Recognition of Snaclec 3 by an antibody Fv

An isoleucine in a loop of the target, Snaclec 3 from Sistrurus catenatus edwardsii, was met by three tyrosines of the starting antibody Fv. All structures and binding effects described here were computed, and none was measured.

Target sequence: DCPSGWSSYEGHCYKPFNEPKNWDDAERFCLEQAKGGHLVSIESSEEADFVAQLVANNVRRGISYIWIGLRVQGEEKQCSTKWSDGSSVNYENWIEALSKTCLGLEQDTNHKWVNIYCGEINPFVCKA

Starting design: VH: QVQLVQSGAEVKKPGASVKVSCKASGYTFTDDYIHWVRQAPGQGLEWMGYINPDNGKTKYHQNFKDRVTMTRDTSISTAYMELSRLRSDDTAVYYCARQNYYSPDYYIFIYWGQGTTVTVSS VL: DIVMSQSPSSLSASVGDRVTITCKSSQSDDDDLDDYIFVAWYQQKPGKSPKLLIYWNDKRASGVPDRFSGSGSGTDFTLTISSLQPEDFATYYCQQMFGTATFGQGTKLEIK

Predicted structure:
């Protein structure tokens, strides 16, 4: 049984939240809302369709992104260790764009996954 | 301390263009969007649009999109708003404002420039 | 665009009074989602730029006195000054926070 206001699907409970938060705050919020709560994982195309429909019904269409529970580990050092001229990379001056390691659903592309700056505030979906 | 310092007052004739600058300091310029809001004499606030200083992308209110251009120069932490084909009803104080949170969708403004008075008269 | 309608357009009040200013948004095409509309409130004194008071409907900005509070949801929002002080003479604006930053037309508060 899901808490009041949560939707049930395949043994899990889901709820979108419209008050926007950055990725880390949204993840913490989901844990606080339900035992075992996290930002939503999407493990099949069927689950993706369910989440997409849930978002479409509960998040305003003018919103650009909705957080999901995927975060690429930000090891930017996996870039080449050499410049194209063969010199070694010994000085690094990464810009903030490298922090786009969190993922969300992009409403304009029918909920395709996109990399987003983790500090950006967005609505989100919790899954428990 | 966060500051947004705008260029000085301008007097223009109808049909001309004006370009207002907004120099940011006290924070990383590319971390937050810069918005432009104007206020005609005795009137309320009117949102014109924003620029994302990180990548230069803009969003303009429908009422201005054919006449406004917003740009930035990250090397001097400065945003610009240019309004063309000026009319007398463009007479207003023009403000830049820093968006509090990084977001294309959610707009709150803690830090504002001091305003730039633009007068359009023949 | 969502239209924000403020009332009253002006009011006079005495120091110590409780003052309430209201702001009403036009309804969106999607009535089931009205509760995600968030507003901010600003104070503007003559010749000055606006100052943020309240955001996310009811969150007080840093340094804003406790006498200022916000409330509301759906399409109806209020700003309350619980005990008016002489420095509160100003014009107050609501602003919806999504998509386009639409401001109400303002409420001029005169202390008398």

Binder residues carry H: for the heavy chain or L: for the light chain, and target residues have no prefix. Numbering is sequential along each chain. The isoleucine was I121, and the tyrosines were H:Y101, H:Y102 and H:Y106 of CDR-H3. Each round was built on and compared with the working design, the best found so far.

Round 1. For H:T30->R, H:Y102->L, H:D105->N and L:F38->K together, the predicted binding outlook was strongly negative. In CDR-H3, H:Y102 had rested against Y117 and E120, and H:D105 had hydrogen-bonded to S64. In CDR-L1, L:F38 had touched E19. The variant could not be placed reliably, so no single substitution could be blamed.

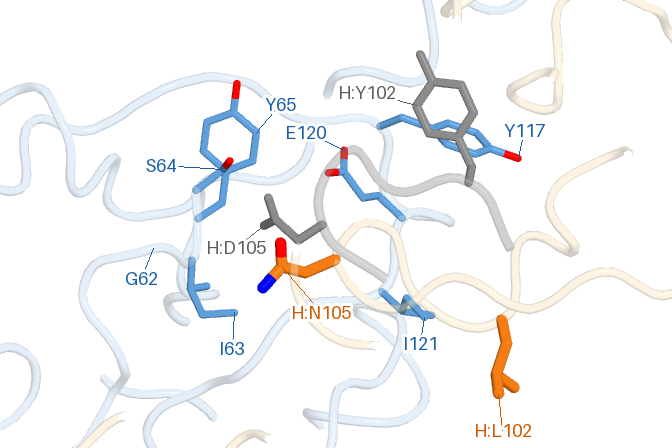
H:D105->N and H:Y102->L overlaid on the earlier pose near S64, Y117 and E120, with old side chains gray, new ones orange and target residues blue. Throughout, dashed lines are the polar contacts of just the one model drawn; some don't hold up in repeat predictions, and the text doesn't count them.

Round 2. With H:Y102->F, H:P104->Y, H:D105->I and L:Y36->Q, predicted binding weakened greatly. Isoleucine could not reproduce the aspartate's side-chain hydrogen bonding, and tyrosine added bulk where H:P104 had only grazed S64, Y65 and E120. Either might have mattered, but no dependable pose emerged.

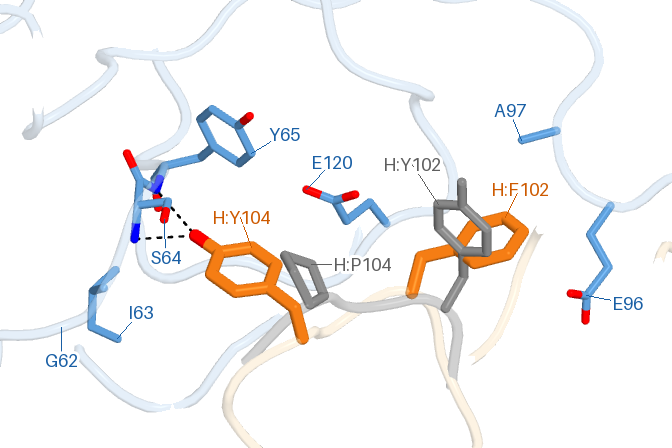
H:Y102->F and H:P104->Y, with S64, Y65 and E120.

Round 3. Against the target, the H:Y102->K variant was predicted to perform on par with the working design. Lysine kept the backbone hydrogen bond to I121, which needs no particular side chain, but gave up the packing against Y117 and E120. H:Y106 also lost contact with I121. The ring at H:102 thus appeared dispensable, although the substitution was not kept.

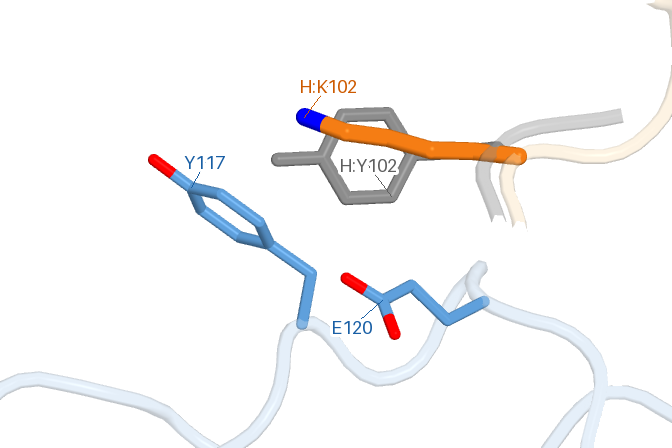
H:Y102->K, with Y117 and E120.

Round 4. The computed binding outlook for H:Y106->L was strongly negative. The tyrosine had spanned P20, I63 and I121, nonpolar residues from three separate loops. The variant had no trustworthy pose, but a smaller, branched side chain probably could not cover this patch as the broad ring had.

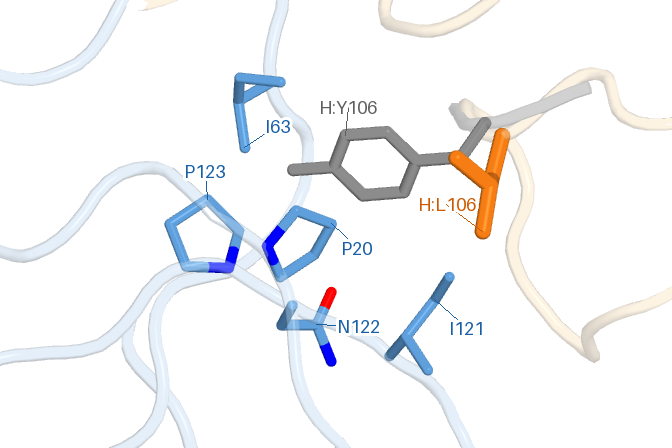
H:Y106->L overlaid on the earlier pose, with P20, I63 and I121.

Round 5. With H:P104->N, L:L33->P, L:F38->W and L:F98->Y, modelled binding fell sharply. L:L33 of CDR-L1 had lain along N58, V59 and R60, and L:F98 of CDR-L3 against I63. Removing one proline and adding another may have reshaped two binder loops, though the complex was too uncertain to show it.

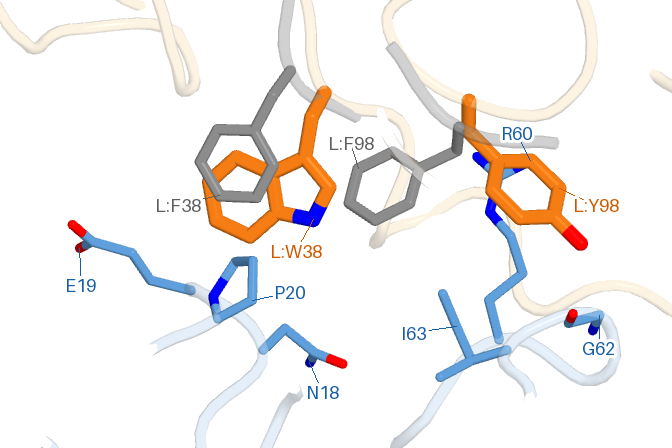
L:F98->Y and L:F38->W, with E19, P20, R60 and I63.

Round 6. The L:L33->I variant was predicted to perform worse than the working design. Leucine had reached N58, V59 and R60, whereas isoleucine retained only N58, and H:Y101 also parted from I121. Since the two side chains are equal in size, the likely cause was shape: isoleucine branches closer to the backbone.

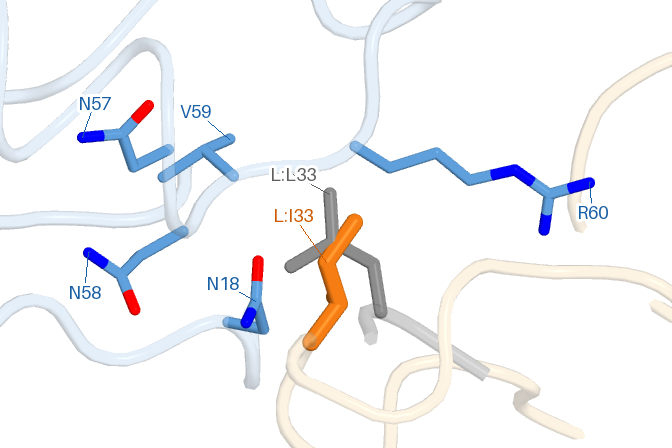
L:L33->I, with N58, V59 and R60.

Round 7. For H:Y101->E, H:P104->S, H:D105->N and L:L33->I, the predicted outlook was negative. The set included the isoleucine that had been unfavorable alone, and it altered the side chains meeting I121 and S64. Without a reliable pose, their shares in the loss remained unknown.

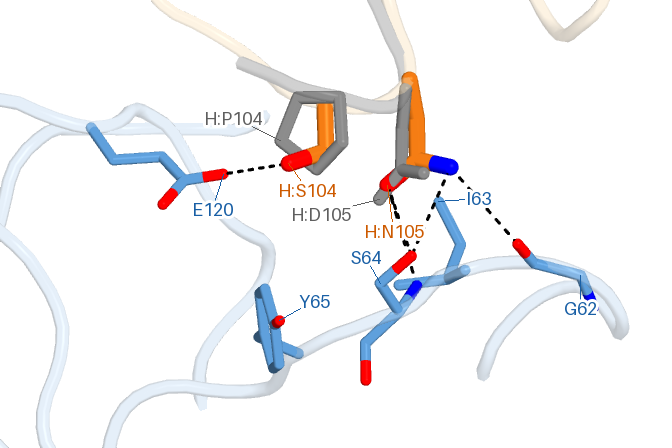
H:D105->N and H:P104->S, with I63, S64 and Y65.

Round 8. With H:Y101->F, H:S103->W, L:Y36->I and L:F98->G, binding was expected to weaken greatly. Glycine removed the ring that had met I63, and tryptophan may have crowded E120 and I121, which serine had merely brushed. Both explanations were tentative, as the variant found no convincing placement.

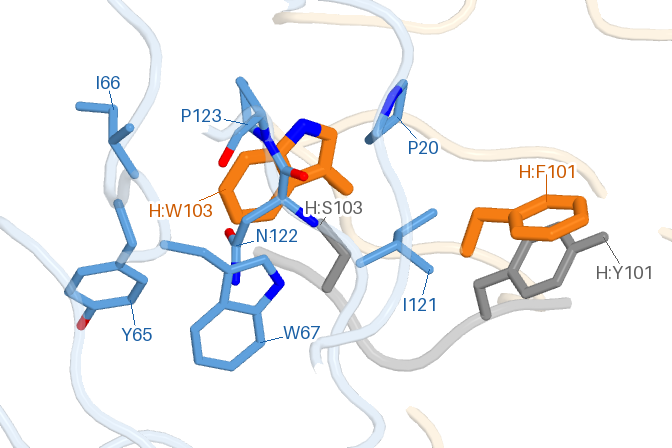
H:Y101->F and H:S103->W overlaid on the earlier pose, with P20, Y65 and I121.

Round 9. Against the target, the H:Y106->V variant was computed to perform worse than the working design. Valine held none of the tyrosine's contacts with P20, I63 and I121. The binder shifted, bringing L:F98 onto P20 and P123 and taking L:L33 off R60. Again a small aliphatic group seemed unable to span the patch, though the contacts did not explain why valine cost less than leucine.

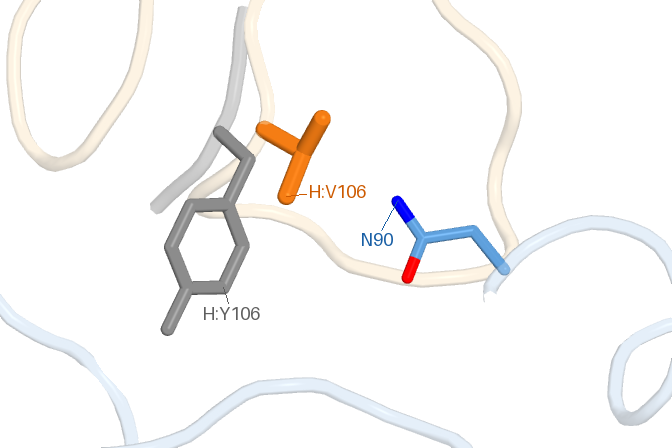
H:Y106->V, with the old binder overlaid on the new pose and target N90 drawn.

Round 10. The predicted outlook for H:D31->L, H:Y102->D, H:P104->Y and H:Y106->F was strongly negative. The set removed a CDR-H1 carboxylate from near the like-charged E96, but introduced another at a position that had touched E120. No pose was dependable, and the effect of losing the H:Y106 hydroxyl could not be separated from the rest.

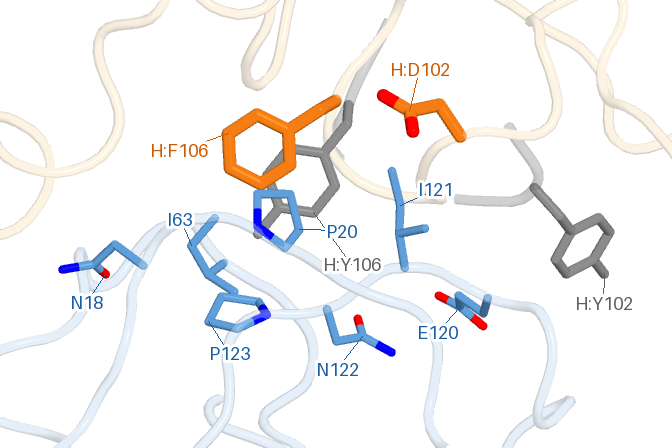
H:Y102->D and H:Y106->F overlaid on the earlier pose, with P20, I63, E120 and I121.

Round 11. With H:S103->P, H:P104->D, H:Y106->K and L:F38->I, predicted binding weakened. In a shifted pose, H:K106 formed a salt bridge with E120 and hydrogen bonds to N122 and the I121 backbone, while H:D104 bonded to Y65 and L:I38 met P20. However, H:106 no longer covered P20 or I63, H:Y101 left I121, and H:Y102 lost both Y117 and its backbone bond to I121. The new polar contacts apparently did not repay those losses.

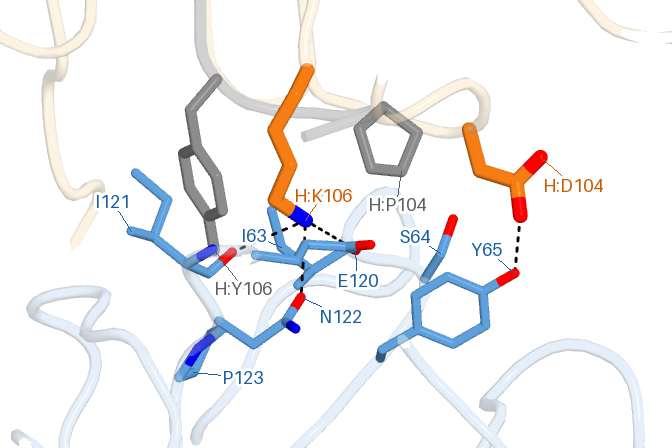
H:Y106->K and H:P104->D, with Y65, E120, I121 and N122.

Round 12. The L:W56->N variant was predicted to match the working design. This CDR-L2 position traded packing against P20 for a hydrogen bond to E19, while L:F38 gained contact with N18 and P20. The gains plausibly offset the missing ring, and the working design kept its tryptophan.

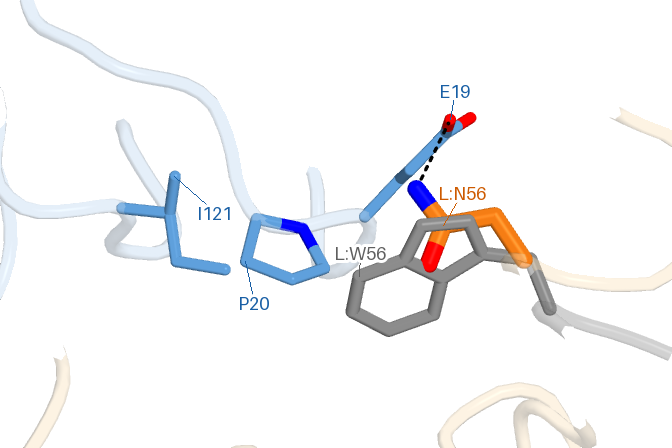
L:W56->N, with E19, P20 and I121.

Round 13. For L:W56->I, the computed outlook was neutral. Isoleucine kept the contact with P20 and added E19, and L:F38 again reached N18 and P20. This part of the site seemed to accept quite different side chains, and the substitution was not carried forward.

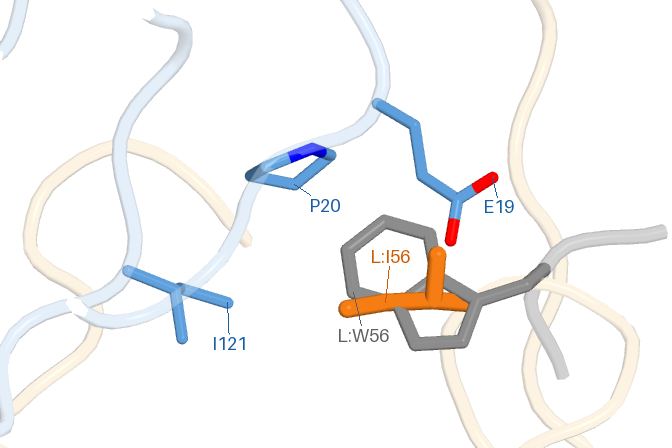
L:W56->I, with E19, P20 and I121.

Round 14. With H:Y101->F, H:Y102->F, H:D105->L and L:Y36->R, modelled binding dropped steeply. Leucine could not hydrogen-bond to S64 as aspartate had, and arginine replaced the ring beside N18. Like the earlier sets that altered H:D105, this one gave no reliable pose, although none of them isolated that residue.

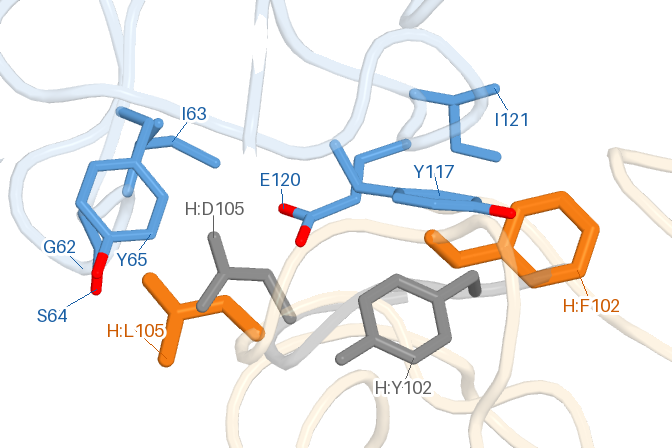
H:D105->L and H:Y102->F, with I63, S64, Y117 and E120.

Round 15. Against the target, the H:Y102->M variant was expected to perform about as well as the working design. Methionine only skimmed E120 and I121, without the tyrosine's packing or a steady backbone bond, and H:Y106 lost I121. As in round 3, the contacts at H:102 seemed to contribute little. The tyrosine stayed.

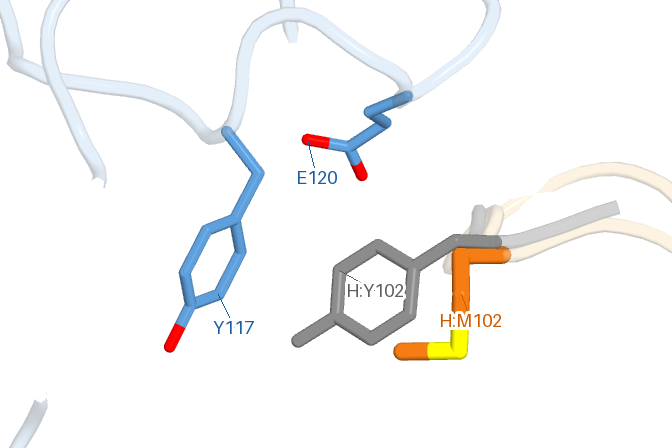
H:Y102->M, with Y117 and E120.

Round 16. The predicted binding outlook for L:F38->Y was positive. Phenylalanine had lain against E19, whereas tyrosine met R60. L:L33 released that arginine, and L:D34 gained contact with N18. A ring with a polar hydroxyl may have suited the arginine's surroundings, although no hydrogen bond appeared. This variant became the working design.

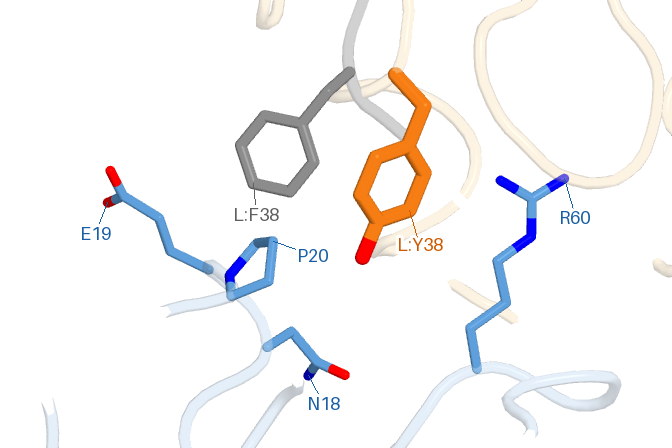
L:F38->Y, with N18, E19, P20 and R60.

Round 17. With H:N100->G, H:Y101->E, L:D30->S and L:F98->L, predicted binding improved. H:E101 still lay against I121, presumably through its methylene groups, and L:L98 kept R60 and I63 while losing the phenylalanine's contact with G62. L:L33 regained R60, and L:D34 left N18. Neither H:100 nor L:30 touched the target steadily before or after. The contacts did not clearly explain the gain, and all four substitutions were kept as a group.

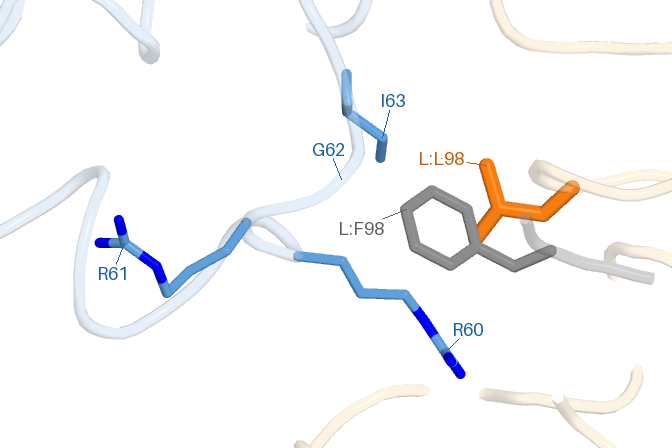
L:F98->L, with R60, G62 and I63.

The best design was that of round 17, carrying H:N100->G, H:Y101->E, L:D30->S, L:F38->Y and L:F98->L. Its predicted binding was far better than that of the start, and its interface was modelled with moderate confidence.

Final design: VH: QVQLVQSGAEVKKPGASVKVSCKASGYTFTDDYIHWVRQAPGQGLEWMGYINPDNGKTKYHQNFKDRVTMTRDTSISTAYMELSRLRSDDTAVYYCARQGEYSPDYYIFIYWGQGTTVTVSS VL: DIVMSQSPSSLSASVGDRVTITCKSSQSDSDDLDDYIYVAWYQQKPGKSPKLLIYWNDKRASGVPDRFSGSGSGTDFTLTISSLQPEDFATYYCQQMLGTATFGQGTKLEIK

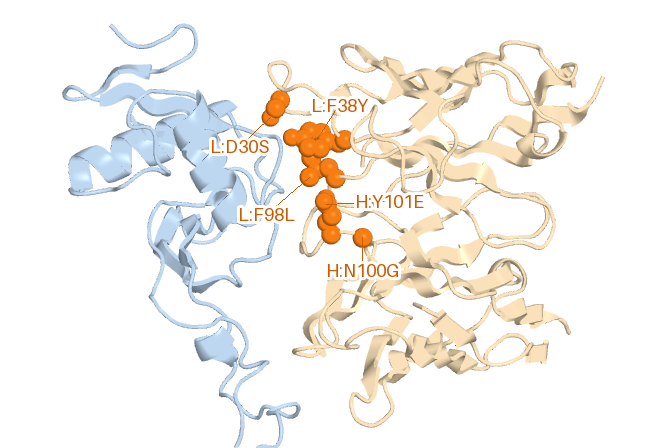
The whole final complex, with the target pale blue, the binder pale orange and the side chains that differ from the start as orange spheres.

For this target, the predictions favored a broad aromatic side chain at H:106, where tyrosine finally covered P20, I63, I121 and P123. They also favored leucine at L:33, along N58, V59 and R60, and tyrosine over phenylalanine at L:38. Aspartate at H:105, hydrogen-bonded to S64, appeared worth keeping, though it was only ever replaced alongside other residues. In the final model, R60 also had a nonpolar partner in L:L98 and a salt bridge from L:D35.

H:102 tolerated lysine or methionine, and L:56 asparagine or isoleucine, while H:G100, H:E101, L:S30 and L:L98 were supported only as a set. The predictions argued against smaller aliphatic residues at H:106, against branching near the backbone at L:33 and, more tentatively, against trading the central nonpolar packing for additional polar bonds.